Student: The site's most distinctive residue looks like a strand isoleucine, set between a proline and a pair of arginines. It belongs to a NETI motif-containing protein from Bacillaceae, and the binder is an antibody Fv.

The target sequence is: MNKKGFIHMTRKKQFEVQENESIDECLNRIMQEGYMPIRRIEKPIFKEIKQGNKVTYEPAGRHTVFEGIKNV

The starting design is: VH: QVQLQESGPGLVKPSETLSLTCSVSGASSKNYLWIWIRQPAGKGLEWIGRFFSGGGTDYNPSLRSRVTMSVDTSKNQFSLKLTSVTAADTAVYYCARSDLLNSPSSFLEYWGQGTLVTVSS VL: DIQMTQSPATLSASVGDRVSITCRASQSIDDLLAWYQQKPGKAPKLLIYKASTLESGVPSRFSGSGSGSEFTLTISSLQPDDFAIYYCQQGDDSPYTFGQGTKVEIK

The predicted pose of the binder on its target:
Amino acid sequence: MNKKGFIHMTRKKQFEVQENESIDECLNRIMQEGYMPIRRIEKPIFKEIKQGNKVTYEPAGRHTVFEGIKNV
Amino acid sequence: QVQLQESGPGLVKPSETLSLTCSVSGASSKNYLWIWIRQPAGKGLEWIGRFFSGGGTDYNPSLRSRVTMSVDTSKNQFSLKLTSVTAADTAVYYCARSDLLNSPSSFLEYWGQGTLVTVSS
Amino acid sequence: DIQMTQSPATLSASVGDRVSITCRASQSIDDLLAWYQQKPGKAPKLLIYKASTLESGVPSRFSGSGSGSEFTLTISSLQPDDFAIYYCQQGDDSPYTFGQGTKVEIK
Repeated sequence: MNKKGFIHMTRKKQFEVQENESIDECLNRIMQEGYMPIRRIEKPIFKEIKQGNKVTYEPAGRHTVFEGIKNV
Repeated sequence: QVQLQESGPGLVKPSETLSLTCSVSGASSKNYLWIWIRQPAGKGLEWIGRFFSGGGTDYNPSLRSRVTMSVDTSKNQFSLKLTSVTAADTAVYYCARSDLLNSPSSFLEYWGQGTLVTVSS
Repeated sequence: DIQMTQSPATLSASVGDRVSITCRASQSIDDLLAWYQQKPGKAPKLLIYKASTLESGVPSRFSGSGSGSEFTLTISSLQPDDFAIYYCQQGDDSPYTFGQGTKVEIK
């Protein structure tokens, strides 16, 4: 594993909450794929706004990602 | 509002099994991590492991051969068993919980008050 | 296992002092570090998570900084309620290890 010496990251996986999927449905899907959810990550979503020659970014929501570790 | 309470015998004989229960009140969330931590007198904290309410466990490798965690969802209770105990297992045992829906799940914002377990003949 | 090393082990200070406690990880843990305060006979209390985010209800005199492998907890103006033992904890990889603690005591 590159950033953590010999700690191997292959048993970790990120699961994005999909459109039209609830948090509960995502957690169930993670479990059905053989993982245990361990961490919630909130990623901001921004949209580009153009007004003349200027470009700005506005908040457009948040995206939830879960980190899971593989069960045996 | 969420309250955790550890219970179990305060004295365990060497070579026997330590059994603790964590009872939860004030919450009905089904999406949480249960954690056990211990602290020997005057010493630091040791993470024992975690259990997801939907299933799955993750144990400290140093204790994995002796640790079992389980949940009784009908009683809203989370249990720890540690087999073959010695004096080195004497500690205050804490349960903790993290709500995966609303908080950073890797860190322990809800703790029980702790229960002392002494391993002695 | 990721080893967490705190310094100093004991810190003697007076009310009003600015104090800092350092926590070093044996490998990069990004920002996945928490600070806890523990008073005698009590469970630890979460102060800071993700290296620098204050937990709700924690006084603003507490602050955290750092990323990667070195982190600092700072109390800008020490109050009587702050004399306690402080622990860092990494949350990057299991087992989620703690530092050995720093006792902050009255001078």

Numbering runs sequentially along each chain. How does the binder sit?

Tutor: Every structure and outcome here is computed, with nothing measured. I label binder residues heavy or light; the others are the target's. Your isoleucine is Ile38, and heavy-chain loops cover it along with Met31, Met36 and Pro37. Heavy Lys30 pairs with Asp24 and heavy Asp58 with Arg11, while the light chain reaches Lys4, Lys12 and Arg39. Each candidate builds on the running best, initially the starting design, and displaces it only by doing better.

Student: Do heavy S105M and light D93V damage the interface?

Tutor: Yes, predicted binding suffers. Heavy Ser105, in CDR-H3, hydrogen-bonds to the Ile38 and Arg39 backbone. Methionine packs more widely, but the pose shifts and heavy Lys30 loses Asp24, so the bulk may displace the binder. The light replacement gives up only a faint touch on Lys12.

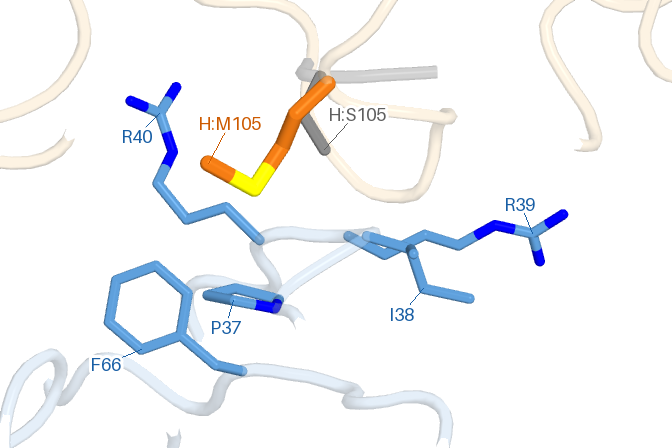
Heavy S105M beside Pro37 to Arg40 and Phe66, with the old side chain gray, the new orange and target residues blue. Throughout, dashed lines are the polar contacts of just the one model drawn; the text follows the consensus of the predictions, so the two can differ.

Student: Do heavy F52I and G55A weaken or strengthen the association?

Tutor: They weaken it greatly in the prediction, leaving no reliable pose. In CDR-H2, heavy Phe52 lies against Met31, Met36 and Pro37, and heavy Gly55 skims both methionines. Losing the ring or crowding the loop could each be responsible.

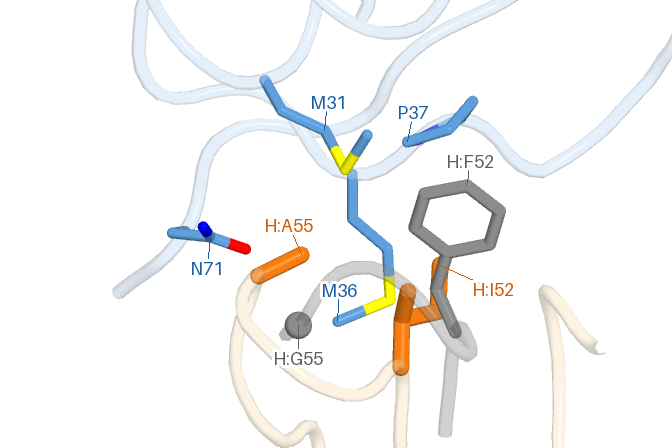
Heavy F52I and G55A with Met31, Met36, Pro37 and Asn71.

Student: Do heavy G54R and S106E raise, lower or preserve binding?

Tutor: They raise predicted binding, and both enter the running best. Heavy Gly54 only grazes Met31, whereas arginine's long, charged side chain forms a salt bridge with Asp24, lies along Leu27 and hydrogen-bonds to Asn28. Heavy Glu106, in CDR-H3, merely brushes Arg39, much as serine does.

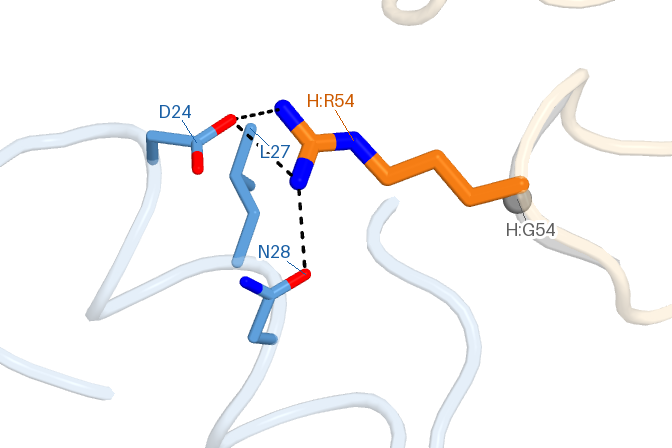
Heavy G54R with Asp24, Leu27 and Asn28.

Student: Is the interface harmed by heavy R50E with L100W?

Tutor: Yes, severely in the model, which finds no dependable pose. Heavy Arg50 rests on Met36 and Ile38, and heavy Leu100 nestles among Leu27, Pro37, Ile38, Arg39 and Phe66. Glutamate reverses a charge, and tryptophan may overfill that space.

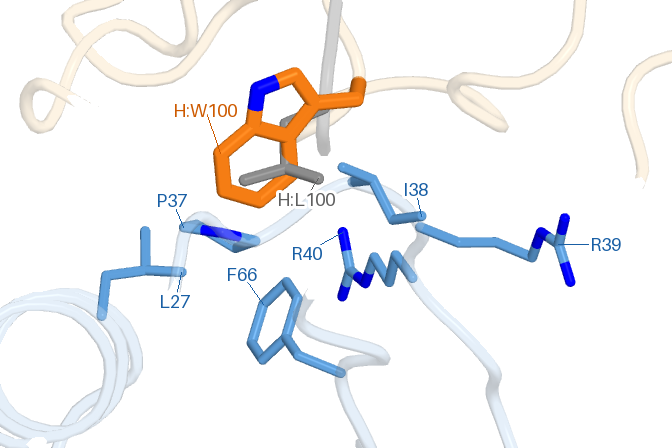
Heavy L100W laid onto the earlier pose, with Leu27, Pro37 to Arg40 and Phe66.

Student: Is the association stronger or weaker with heavy G55D and E106W?

Tutor: Much weaker, by prediction. Aspartate only skims Met31, tryptophan stays as marginal to Arg39 as glutamate, and heavy Ser105 loses its bond to Ile38. A charge beside methionine may be unwelcome, though these small contact changes hardly explain the drop.

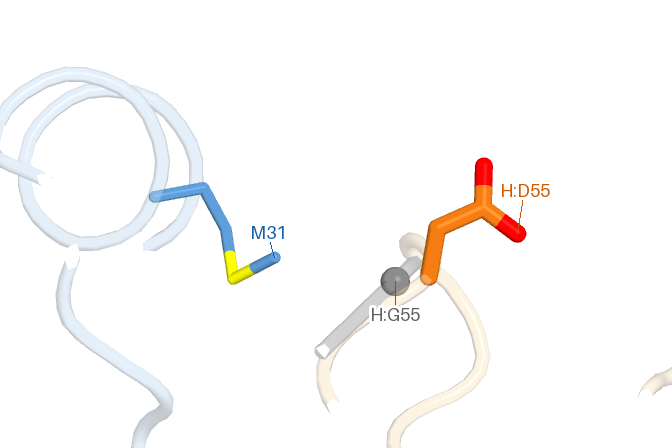
Heavy G55D beside Met31.

Student: What do heavy R54N and L101I do to binding?

Tutor: They are predicted to lower it sharply. Asparagine, short and neutral, gives up Asp24, Leu27 and Asn28. Isoleucine keeps heavy Leu101's contact with Ile23 and its backbone bond to Arg40, but loses Phe66. The salt bridges from heavy Lys30 and Asp58 also go.

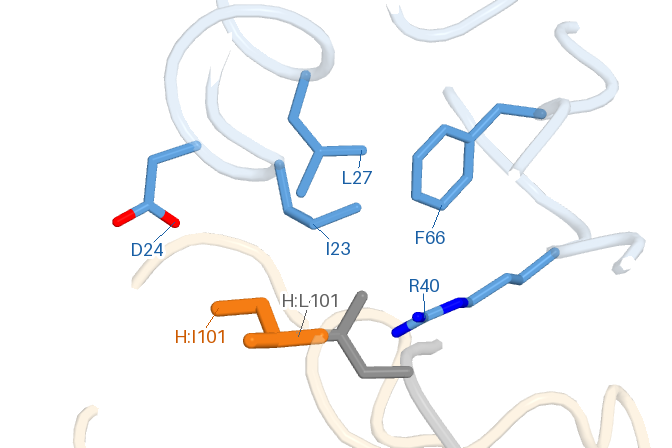
Heavy L101I with Ile23, Asp24, Leu27, Arg40 and Phe66.

Student: Would heavy S28T and E106S hurt the interface?

Tutor: No, predicted binding holds. Heavy position 28 makes no lasting contact either way, and the restored serine just brushes Ile38 and Arg39. That suggests heavy Arg54 supplies most of the earlier gain.

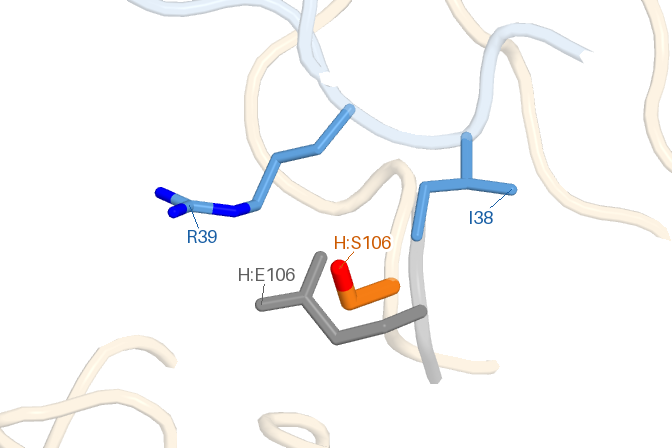
Heavy E106S beside Ile38 and Arg39.

Student: Do heavy L33V and light L32F strengthen or weaken the association?

Tutor: They weaken it greatly in the model. Heavy Leu33, in CDR-H1, leans on Ile38, which the shorter valine seems unable to reach, and the salt bridges from heavy Lys30 and Asp58 disappear. Light Phe32, in CDR-L1, rests on Arg39 as leucine does.

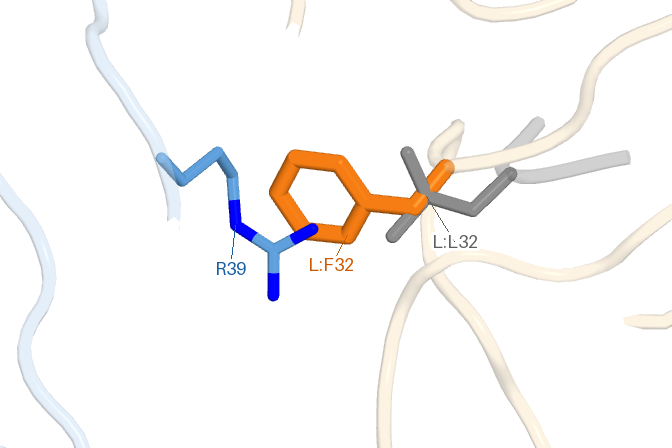
Light L32F against Arg39.

Student: Does binding rise, fall or hold with heavy R50K and light L32F?

Tutor: It is predicted to fall. Lysine still covers Met36 and Ile38, phenylalanine still meets Arg39, and light Asp92 even gains a backbone bond to Arg39. The contacts don't explain the loss, and light Phe32, shared with the previous candidate, remains a suspect.

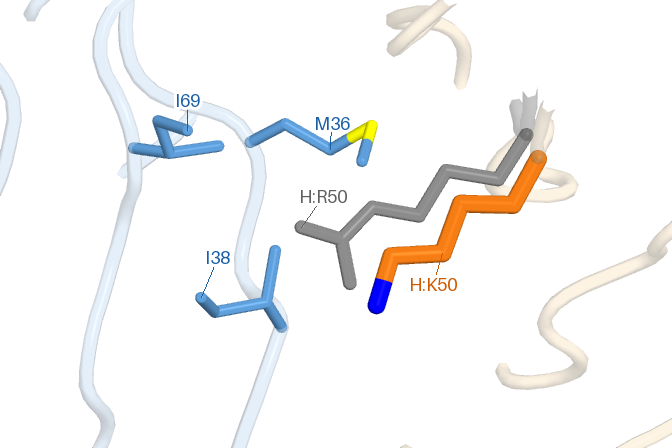
Heavy R50K with Met36, Ile38 and Ile69.

Student: Do heavy L33P and G56D damage the interface?

Tutor: Yes, heavily in the prediction, with no convincing pose. Proline replaces the leucine on Ile38 and constrains the backbone. Aspartate puts a charge where heavy Gly56 skims Met31, Met36 and Asn71. Either could disturb its loop.

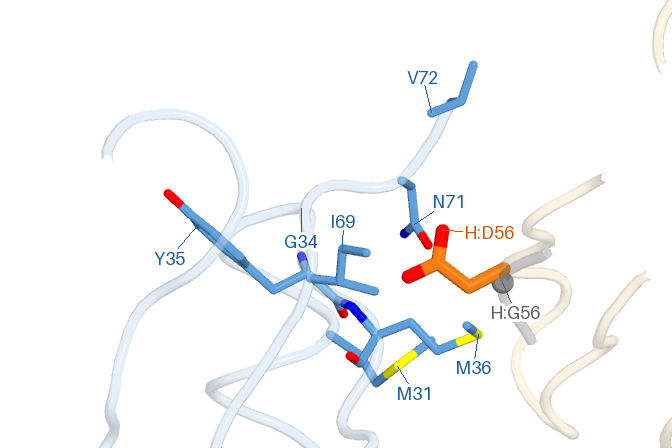
Heavy G56D laid onto the earlier pose, with Met31, Gly34 to Met36, Ile69, Asn71 and Val72.

Student: Do heavy G55A and light S28T weaken or strengthen things?

Tutor: They weaken predicted binding greatly. Yet alanine packs against Met31 and Met36, which glycine only grazes, and adds a backbone bond to Asn71. Light position 28 stays off the target. Every candidate replacing heavy Gly55 so far fares badly, so the loop may need glycine's backbone freedom.

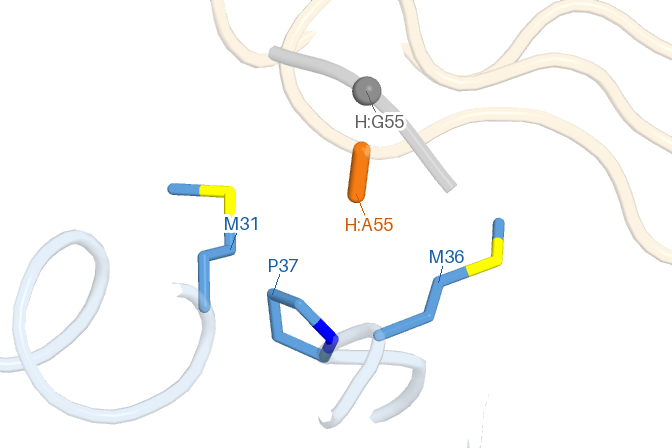
Heavy G55A with Met31, Met36 and Pro37.

Student: Do heavy L33F and P104K raise, lower or preserve binding?

Tutor: They raise it in the prediction, and both join the running best. Phenylalanine keeps leucine's contact with Ile38 and extends to Met36, plausibly covering that greasy surface better, although heavy Asp58 loses Arg11. Heavy position 104 makes no stable contact, but removing proline could reshape CDR-H3, so the credit stays undivided.

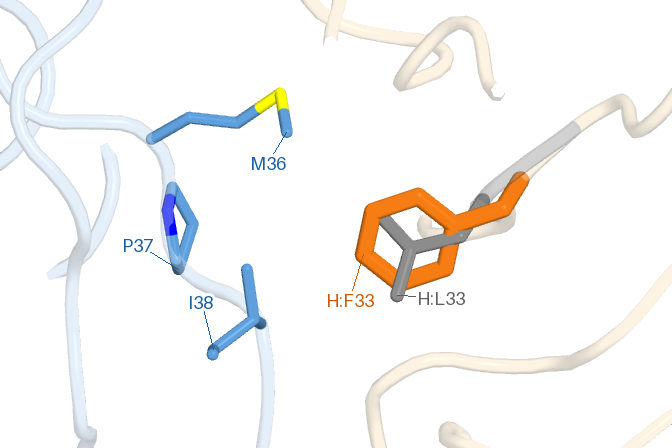
Heavy L33F with Met36, Pro37 and Ile38.

Student: Does the interface suffer with light D30S and T53N?

Tutor: No, binding is expected to hold. Light Asp30's faint touch on Lys4 goes, and light position 53, in CDR-L2, stays out of contact. Heavy Lys30 loses its bridge to Asp24 at no evident cost.

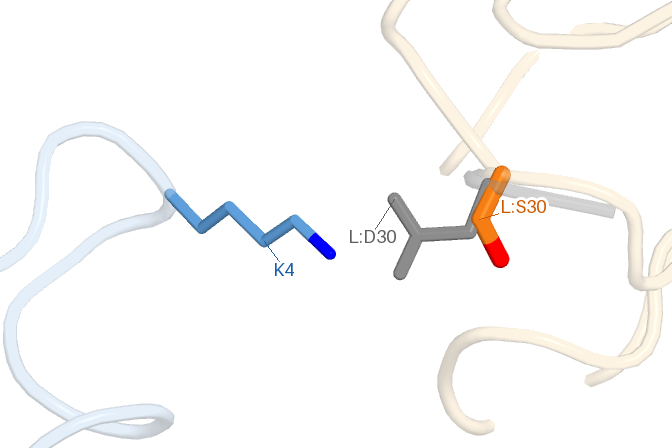
Light D30S near Lys4.

Student: Is the association weaker or stronger with heavy L100G and L101N?

Tutor: Far weaker by prediction, and no trustworthy pose emerges. Together these leucines cover Ile23, Leu27, Pro37 to Arg39 and Phe66. Glycine has no side chain and asparagine is polar, so the pair probably strips out the hydrophobic core.

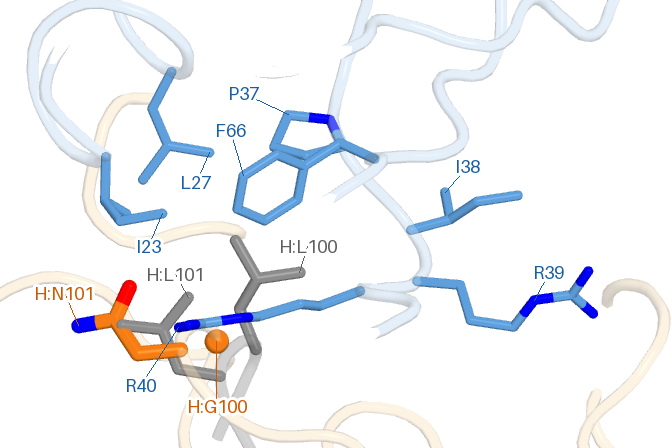
Heavy L100G and L101N with Ile23, Leu27, Pro37 to Arg40 and Phe66.

Student: How does binding respond to heavy E106S with light D30S?

Tutor: The model preserves it. In this running best, heavy Glu106 forms a salt bridge with Arg39, and serine substitutes a hydrogen bond, apparently an even trade. Light Ser30 again lets go of Lys4.

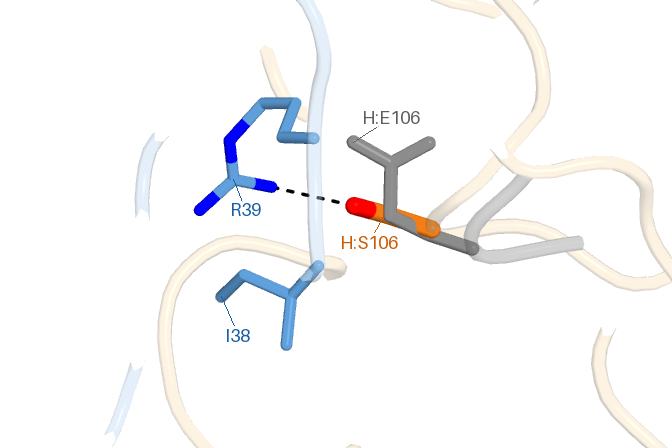
Heavy E106S with Ile38 and Arg39.

Student: Are heavy S105A and E106S damaging?

Tutor: No, predicted binding stays level. Alanine gives up the hydrogen bond to Ile38's backbone, and heavy Ser106 only grazes Arg39. Neither polar contact seems essential. Given the methionine candidate, small size may matter more at heavy 105.

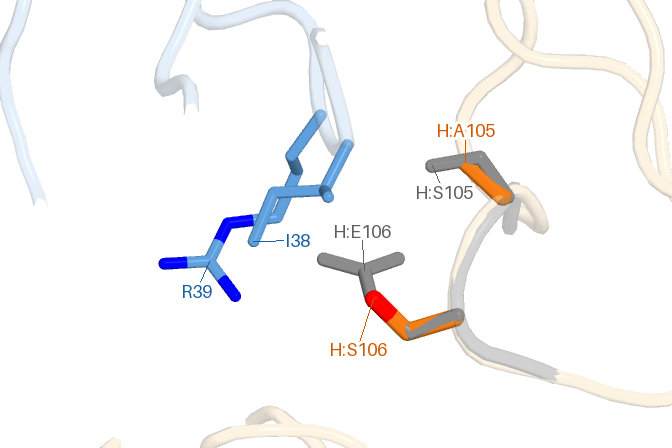
Heavy S105A and E106S beside Ile38 and Arg39.

Student: Do light I29V and E55Q weaken or strengthen the association?

Tutor: Neither, according to the prediction. Valine drops isoleucine's marginal contact with Lys4, and light position 55 has no persistent partner either way, so little is at stake.

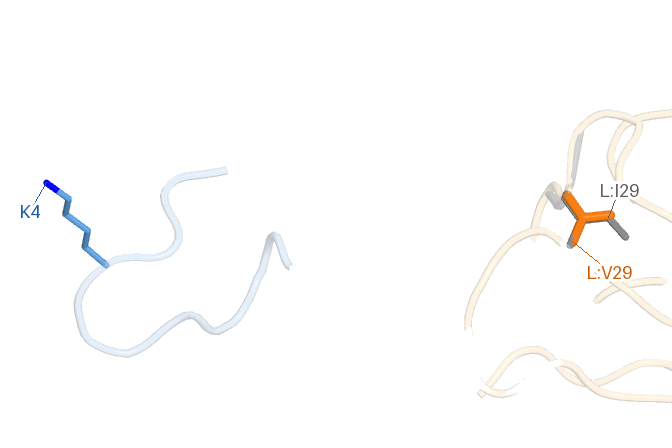
Light I29V near Lys4.

Student: Which design comes out best overall?

Tutor: The one carrying heavy L33F, G54R, P104K and S106E. Its predicted binding is far better than the starting design's, with moderate confidence in the interface.

Its sequence is: VH: QVQLQESGPGLVKPSETLSLTCSVSGASSKNYFWIWIRQPAGKGLEWIGRFFSRGGTDYNPSLRSRVTMSVDTSKNQFSLKLTSVTAADTAVYYCARSDLLNSKSEFLEYWGQGTLVTVSS VL: DIQMTQSPATLSASVGDRVSITCRASQSIDDLLAWYQQKPGKAPKLLIYKASTLESGVPSRFSGSGSGSEFTLTISSLQPDDFAIYYCQQGDDSPYTFGQGTKVEIK

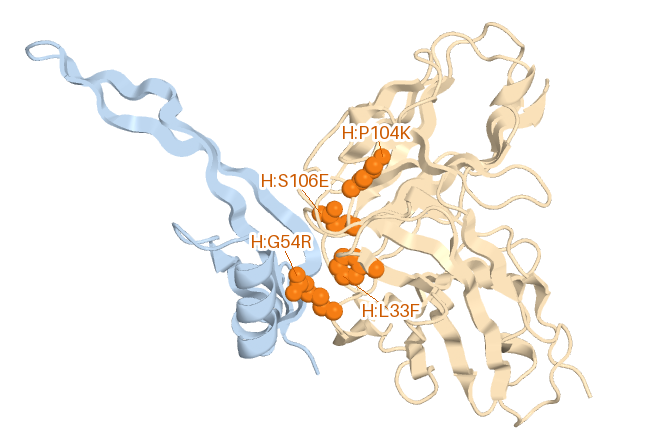
The final complex, target pale blue and binder pale orange, with side chains that differ from the start as orange spheres.

Student: So what does this target want from a binder?

Tutor: The predictions favor hydrophobic cover over Met31, Met36, Pro37, Ile38 and Phe66: leucines at heavy 100 and 101, and phenylalanines at heavy 33 and 52, with heavy Arg50 alongside. They also favor a long, positive side chain at heavy 54, reaching Asp24 and Asn28. Heavy 105 seems to need something small, while heavy 106 accepts serine or glutamate. Light Asp92 and Asp93 meet Lys4, His8 and Lys12, though their worth is never isolated, and light 29, 30, 53 and 55 tolerate mild changes.

The predictions argue against replacing heavy Gly55 or Gly56, shrinking heavy 33, altering heavy Arg50 or the central leucines, and enlarging light Leu32. Since replacements come in pairs, each warning is an inference, and added contacts alone do not guarantee better predicted binding.